The starting design is a 67-residue minibinder that lays its fourth strand alongside a strand of its target, the tRNA threonylcarbamoyladenosine biosynthesis protein TsaE from Chlamydiota. All structures and binding effects here are computed predictions, not experimental findings.

Target sequence: MAQITKIVSSSYKETIQIGIDLSKKLRKKNIVAFLGNLGAGKTTLIKGIVKGLSKENINVNSPTFTYLNIYRADIEIYHFDLYRIKDKNAFFSFGFEEYFSKDGITLIEWAENILEILPKDTIYIKMNHLDDTHPDEAHLHETHITENKREIEISY

Starting binder sequence: MITRTILDTLIIVGDDGRVTIDLVRVEVDGDVTYTINLVVELNGNTHIFAPSDSLEEMLRFVEDFLQ

Predicted complex (target, then binder):
């Protein structure tokens, strides 16, 4: 049965902490697919997950010109950024499907590009930017806090 | 059917890492393409770059990445 959890984050730091908390629920061979538009906070959440999986500070970036970043933490982390990938054939031509069976944790940004080949037990995280502030309210002393609000929907 | 054949490899080793450049023949259902595949190993982490038809573009990606 699918299980859906929704969490609201109000800041960059909160999104990092949610990622740390999520990392405690991840196990070997788990695959997490991140969905949502550019700027939705996917890489920030992944920074939190990696931070929770490693005793060392690992610099997590997701420039669109890399396909896969492999981080050495207490467990190997396979961080895909598939923004530039054209189709599933390009994905297969690199042999990337082999990572689905490896003993690491797989985190996939821009997973929309390969949805049809993801394993059945993939965890889906959909992120949306929340806009609960009218333009006139942008003058409030803490107006930037509302610009960082995110809804994080986790589907098991 | 997808097959990948590494035709040649250039490895550049530096103080903090390694850059591997593979010339790769890829066949998908009889269609053959050739790519330049770039892997950078830096500070214990591995980064696999998106392929490009342009070596100059790939070198710019590497420069931007290493900054």
């Amino acid at each position: 049965m699918a299980q859906i959890t929704k969490i609201v984050s109000s800041s960059y730091k909160e999104t990092i902490q949610i990622g740390i908390d999520l990392s405690k629920k991840l196990r070997k061979k788990n695959i997490v697919a991140f969905l949502g538009n550019l700027g939705a906070g996917k890489t920030t959440l992944i920074k939190g997950i990696v931070k929770g999986l490693s005793k060392e500070n690992i610099n997590v970036n997701s420039p669109t010109f890399t396909y896969l970043n492999i981080y050495r933490a207490d467990i190997e982390i396979y961080h895909f950024d598939l923004y530039r990938i054209k189709d599933k054939n390009a994905f297969f031509s690199f042999g990337f499907e082999e990572y689905f069976s490896k003993d690491g944790i797989t985190l996939i940004e821009w997973a929309e590009n390969i949805l049809e080949i993801l394993p059945k037990d993939t965890i889906y995280i959909k992120m949306n930017h929340l806009d609960d502030t009218h333009p006139d309210e942008a003058h409030l002393h803490e107006t930037h806090i509302t610009e960082n609000k995110r809804e994080i929907e986790i589907s098991y | 059917m997808i097959t990948r054949t590494i035709l040649d490899t250039l490895i550049i080793v530096g103080d903090d890492g390694r850059v591997t450049i593979d010339l790769v023949r890829v066949e998908v259902d009889g269609d053959v393409t050739y790519t330049i595949n770039l892997v950078v190993e830096l500070n214990g982490n591995t980064h696999i770059f998106a392929p490009s038809d342009s070596l100059e573009e790939m070198l710019r990606f590497v420069e931007d990445f290493l900054q």

Binder residues Thr46, Ile48 and Ala50 make backbone hydrogen bonds with the target stretch from Phe65 to Ile70. On one side of this pairing, binder Phe49 and Phe61 meet target Phe65. On the other, the binder's first three strands lean against a helical patch containing target Ser93 and Phe94. This design is our first baseline.

## Trial 1: Phe61Leu

Phe61, in the binder's helix, rests against target Phe65. If we introduce Phe61Leu, should we expect the binder to improve?

No, we expect no meaningful change, and the baseline stays. Leucine still reaches target Phe65, which suggests that an aliphatic side chain can supply about as much useful nonpolar contact as the phenyl ring.

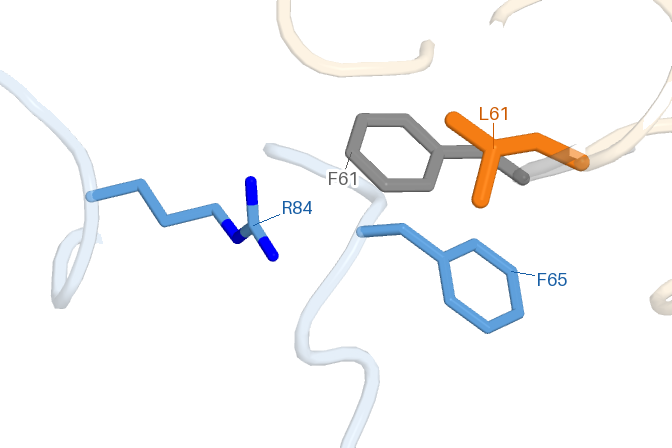
Phe61Leu is shown with the old side chain in gray, the new one in orange, and target Phe65 and Arg84 in blue. Throughout, dashed lines are the polar contacts of just the one model drawn; only those that persist from model to model count as bonds in the text.

## Trial 2: Phe61Trp

Consider the same binder ring, still facing target Phe65. Would the Phe61Trp variant bind better or worse than the baseline?

Better, by prediction, and it becomes the baseline. Tryptophan keeps the contact and extends to target Arg84, while binder Asp64 also comes against target Phe65. The broader indole ring probably covers more of these target loops.

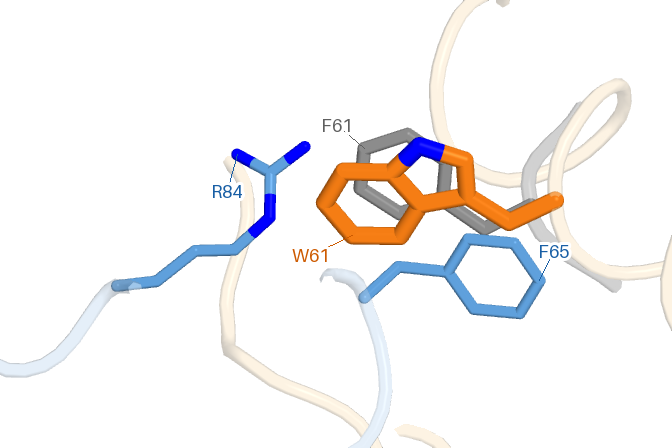
Phe61Trp is shown with target Phe65 and Arg84.

## Trial 3: Pro51Arg

Binder Pro51 sits in the loop after the fourth strand, touching target Tyr67 and Phe94. True or false: would Pro51Arg favor binding?

False; predicted binding is far worse, so proline stays. The variant cannot be placed on the target with confidence, leaving no contacts to interpret. A long, charged side chain may be a poor substitute for a compact ring beside these aromatic residues.

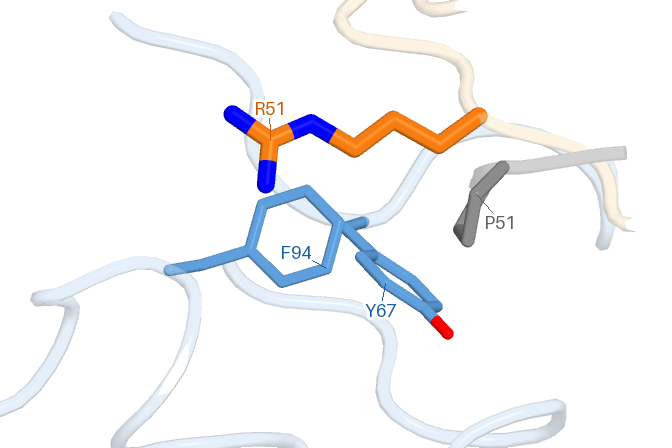
The Pro51Arg variant is laid onto the earlier design's pose, beside target Tyr67 and Phe94.

## Trial 4: Arg4Val

In the current baseline, Arg4 on the binder's first strand only grazes target Ser93. Would switching to Arg4Val improve our binder?

Yes, an improvement is predicted, and we carry it forward. Valine settles against target Ser93, binder Val28 meets target Asn89, and the backbone of binder Gly44 regains a hydrogen bond to target Arg72. A short, beta-branched residue suits a strand and may let the sheet sit closer.

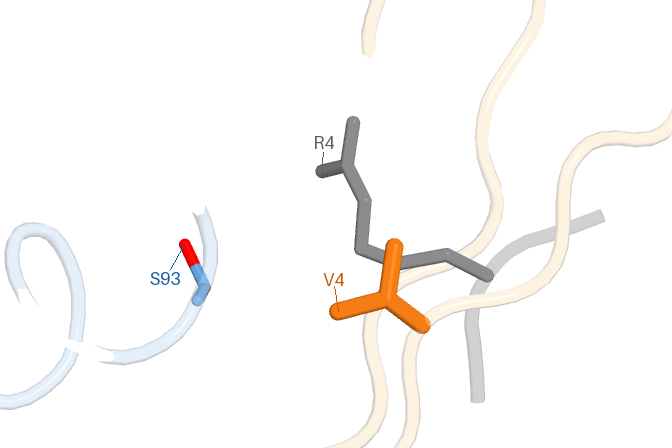
Arg4Val is shown with target Ser93.

## Trial 5: Trp61Tyr

Binder Trp61 lies against target Phe65. How does Trp61Tyr change affinity?

It lowers the predicted affinity, so we keep tryptophan. Tyrosine still touches target Phe65, but the binder's own Phe65 loses its contact with that residue. As with leucine and phenylalanine, the side chain may offer too little surface to match the indole.

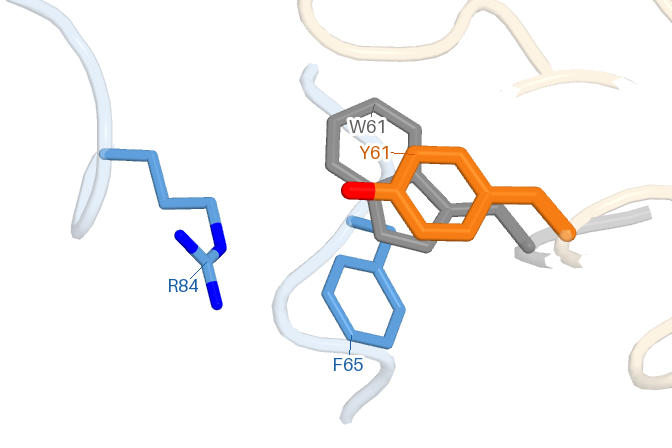
Trp61Tyr is shown with target Phe65 and Arg84.

## Trial 6: Thr35Glu

Thr35, on the binder's third strand, has no lasting contact with the target. Would you call Thr35Glu a gain or a loss for binding?

Seemingly neither; the prediction is a wash, and the baseline stands. Glutamate finds no steady partner on the target either, which probably explains why its charge makes so little difference in this design.

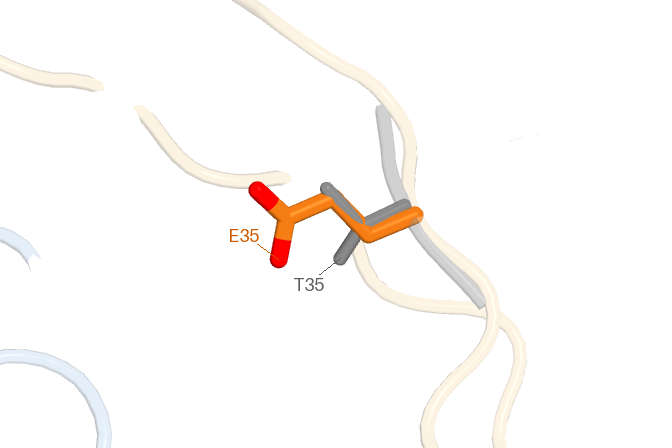
Thr35Glu is shown with no target residue near enough to draw.

## Trial 7: Phe49Ile

Phe49, on the binder's fourth strand, covers target Phe65 and Thr66. If we introduce Phe49Ile, should we expect an improvement?

No, we expect a steep decline, and phenylalanine stays. Isoleucine touches target Phe65 but misses Thr66, and binder Gly44 loses its bond to target Arg72. New contacts from binder Ala50 to target Phe65 and binder Trp61 to target Arg84 do not compensate. The site appears to prefer a broad, flat ring.

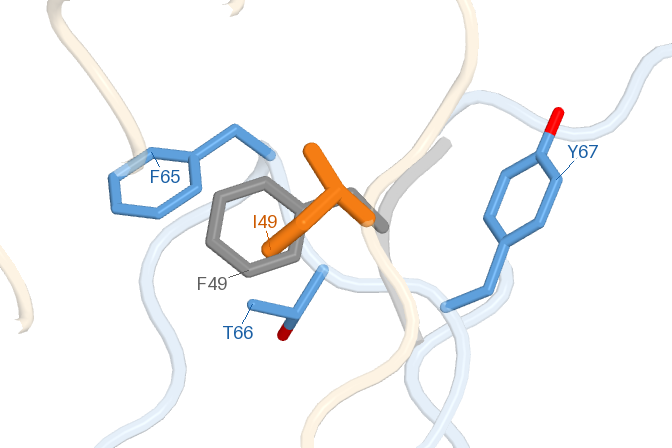
Phe49Ile is shown with target Phe65, Thr66 and Tyr67.

## Trial 8: Asn45Gln

Asn45 begins the binder's fourth strand, touching target Tyr71 and hydrogen bonding to the backbone of target Arg72. Would Asn45Gln bind better or worse than the baseline?

Neither; modelled binding is about the same, and we keep asparagine. The longer amide holds on to target Tyr71 but gives up the hydrogen bond, suggesting that this bond contributes little overall.

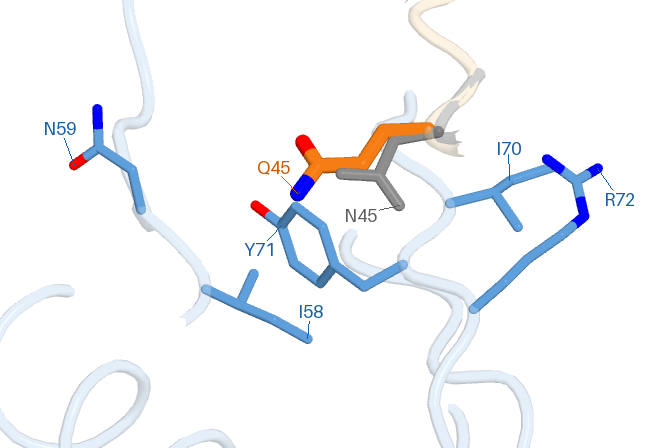
Asn45Gln is shown with target Ile58, Asn59, Ile70, Tyr71 and Arg72.

## Trial 9: Pro51Lys

Binder Pro51 nestles against target Tyr67 and Phe94. Is it true or false that Pro51Lys would favor binding?

False; it is predicted to weaken binding, and proline remains. Lysine touches both rings and adds a backbone hydrogen bond to target Tyr67. Binder Ala50 gains contact with target Phe65, while binder Val28 parts from target Asn89. Proline's rigidity may matter more than the added contacts.

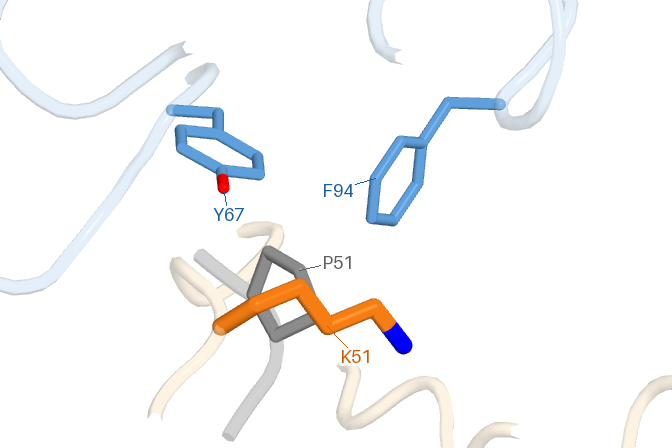
Pro51Lys is shown with target Tyr67 and Phe94.

## Trial 10: Asn37Arg

Asn37, on the binder's third strand, leans on target Phe94. Would trading the baseline for Asn37Arg improve our binder?

Yes, computed binding improves, and this is the new baseline. Arginine stays against target Phe94 and hydrogen bonds to both the backbone and side chain of target Ser93. Its length probably lets it lie along the ring while its tip reaches the polar groups.

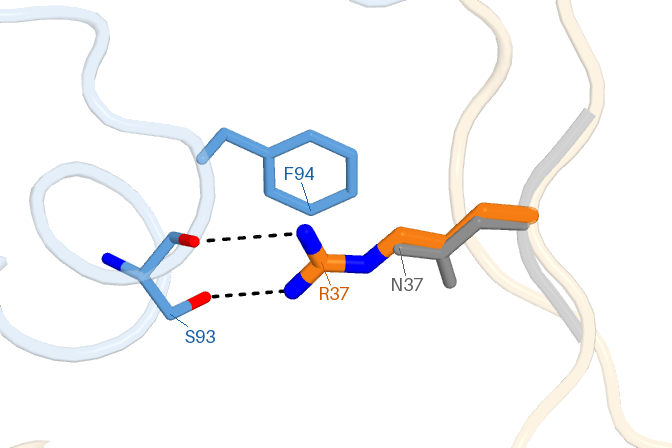
Asn37Arg is shown with target Ser93 and Phe94.

## Trial 11: Phe49Met

We return to binder Phe49 and its hold on target Phe65 and Thr66. What does Phe49Met do to affinity?

It is expected to lower it, so the baseline holds. Methionine reaches both residues, but binder Pro51 loses target Phe94 and binder Asp64 loses target Phe65. A flexible chain seems to reproduce the ring's reach better than isoleucine does, without giving the ring's firm support.

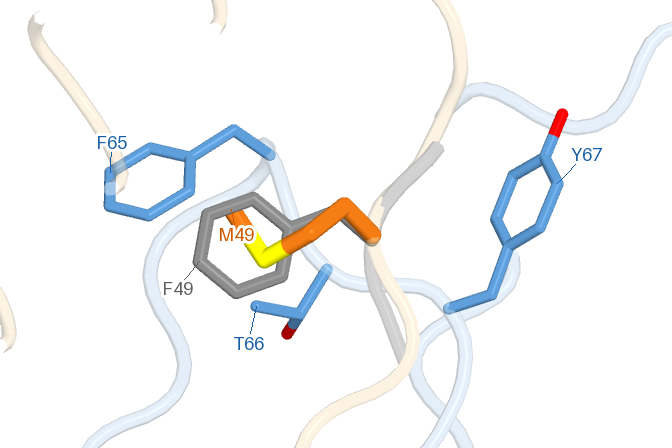
Phe49Met is shown with target Phe65, Thr66 and Tyr67.

## Trial 12: Ile48Leu

Binder Ile48 pairs its backbone with target Tyr67 and Leu68, and its side chain meets target Leu68, Phe94 and Phe96. In your view, is Ile48Leu a gain or a loss?

A loss, according to the prediction, and isoleucine stays. Leucine preserves the backbone bonds and the contacts with target Leu68 and Phe96, but no longer touches Phe94. Since these side chains are isomers, the likely cause is shape: moving the branch changes how the hydrophobic patch is filled.

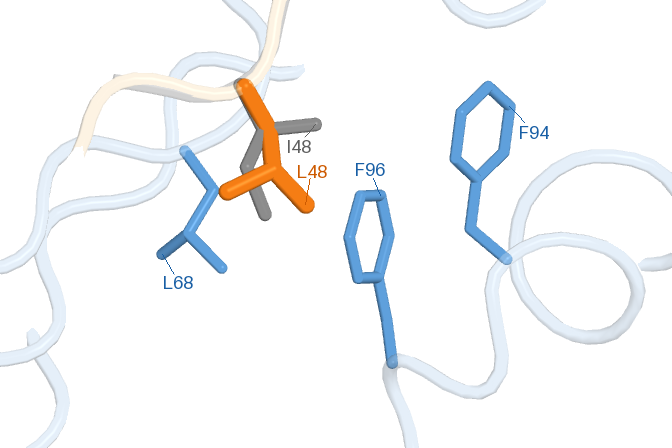
Ile48Leu is shown with target Leu68, Phe94 and Phe96.

## Trial 13: Thr35Glu

Binder Thr35 still lacks a steady partner on the target. If we introduce Thr35Glu into the present baseline, should we expect an improvement?

Yes, this time improvement is expected, and glutamate is carried forward. It merely brushes target Phe94, so the contacts do not explain the gain. The baseline differs from that of the sixth trial only by binder Arg37, two positions along the same strand, and glutamate may help orient that arginine through charge attraction.

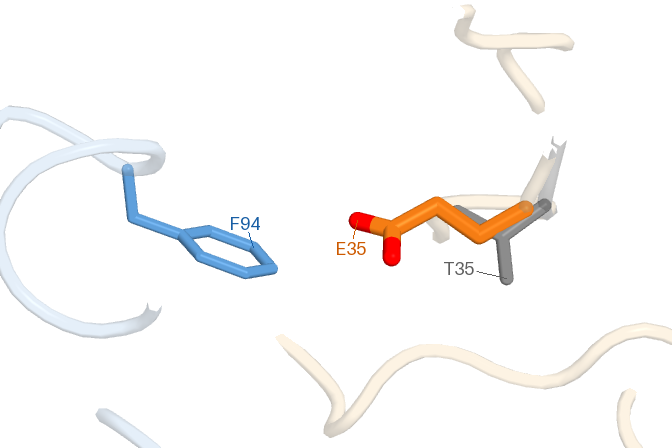
Thr35Glu is shown with target Phe94.

## Trial 14: Arg37Pro

Binder Arg37 hydrogen bonds to target Ser93 and lies against Phe94. Would Arg37Pro bind better or worse than the baseline?

Far worse, by prediction, so arginine stays. The bonds to target Ser93 vanish and contact with Phe94 becomes faint, although binder Trp61 picks up target Arg84. Proline also lacks a backbone amide hydrogen and may disturb the binder's sheet.

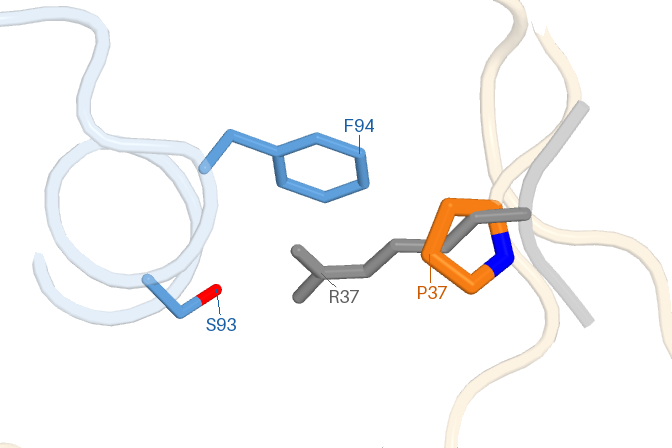
Arg37Pro is shown with target Ser93 and Phe94.

## Trial 15: Pro51Phe

Binder Pro51 has aromatic neighbors in target Tyr67 and Phe94. True or false: would Pro51Phe favor binding?

False; modelled binding falls sharply, and we keep proline. Phenylalanine leaves both neighbors for target Phe65. Binder Ala50 now touches target Phe94 but loses its backbone bond to target Phe65. The bulky ring probably rearranges a loop that proline holds in shape.

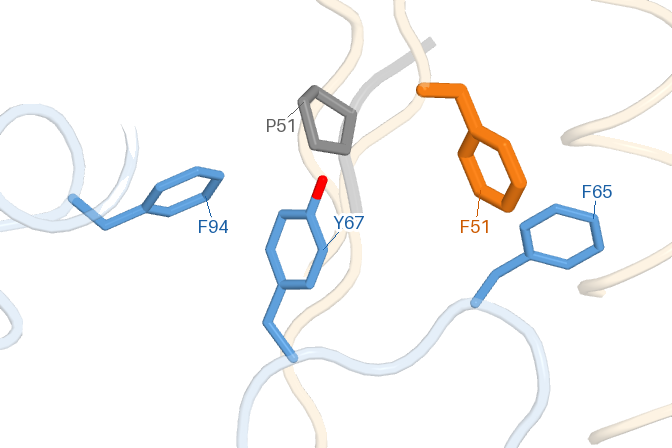
Pro51Phe is shown with target Phe65, Tyr67 and Phe94.

## Trial 16: Glu35Ser

Binder Glu35 makes only glancing contact with target Phe94. Would moving to Glu35Ser improve our binder?

No, it is a predicted setback, and glutamate remains. Serine has no persistent target contact, but losing so faint a touch hardly explains the result. It does fit the idea that a negative charge here supports binder Arg37, something neither serine nor threonine provides.

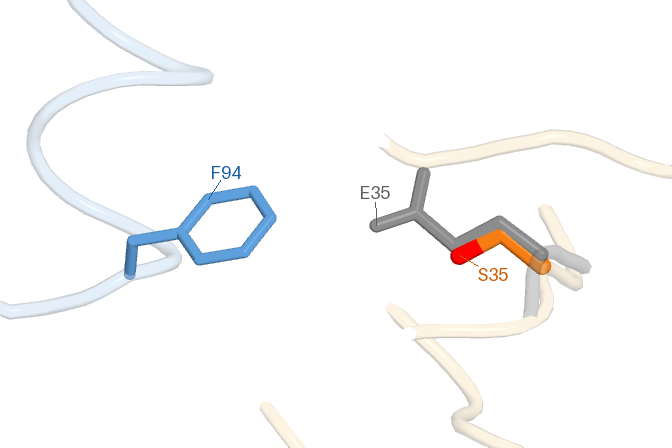
Glu35Ser is shown with target Phe94.

## Trial 17: Arg37Leu

Binder Arg37 combines hydrogen bonds to target Ser93 with packing against Phe94. How does Arg37Leu change affinity?

Predicted affinity drops steeply, and arginine is retained. Leucine keeps target Phe94, but its side chain cannot hydrogen bond to Ser93. Binder Val28 also loses target Asn89, while binder Trp61 gains target Arg84. Nonpolar contact alone appears insufficient here, and any pairing with binder Glu35 would be lost too.

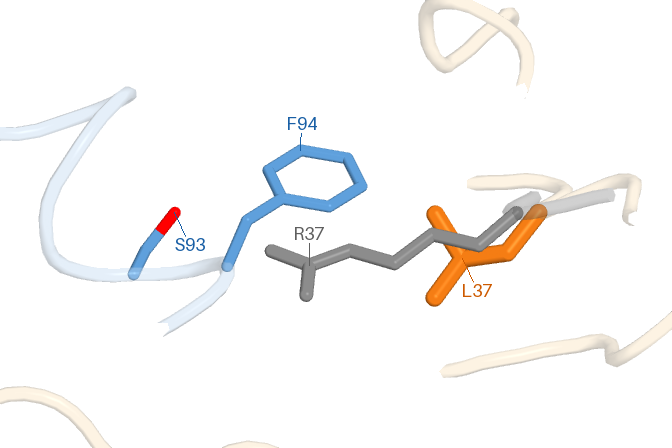
Arg37Leu is shown with target Ser93 and Phe94.

## The resulting design

The best design is Arg4Val + Thr35Glu + Asn37Arg + Phe61Trp. It is predicted to bind far better than the start, and its interface is modelled with confidence.

Final binder sequence: MITVTILDTLIIVGDDGRVTIDLVRVEVDGDVTYEIRLVVELNGNTHIFAPSDSLEEMLRWVEDFLQ

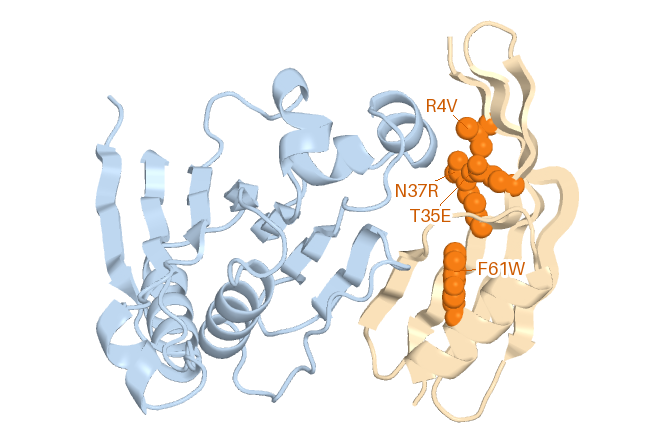
The whole final complex shows the target in pale blue and the binder in pale orange, with side chains that differ from the start as orange spheres.

So what does this target want from a binder? The predictions favor a strand paired with the target from Phe65 to Ile70, supported by closely fitting side chains. Binder position 48 prefers isoleucine against target Leu68, Phe94 and Phe96; position 49 prefers phenylalanine over target Phe65 and Thr66; and position 51 prefers proline beside target Tyr67 and Phe94.

Around that core, they favor tryptophan's broad ring at binder position 61 against target Phe65, a compact valine at position 4 against target Ser93, and arginine at position 37 to engage target Ser93 and Phe94 together. Glutamate at binder position 35 helps once that arginine is present, while position 45 accepts either amide.

The predictions argue against smaller side chains at binder position 61, aliphatic substitutes at 49, shifted branching at 48, long or bulky replacements for the proline at 51, and side chains that cannot hydrogen bond at 37.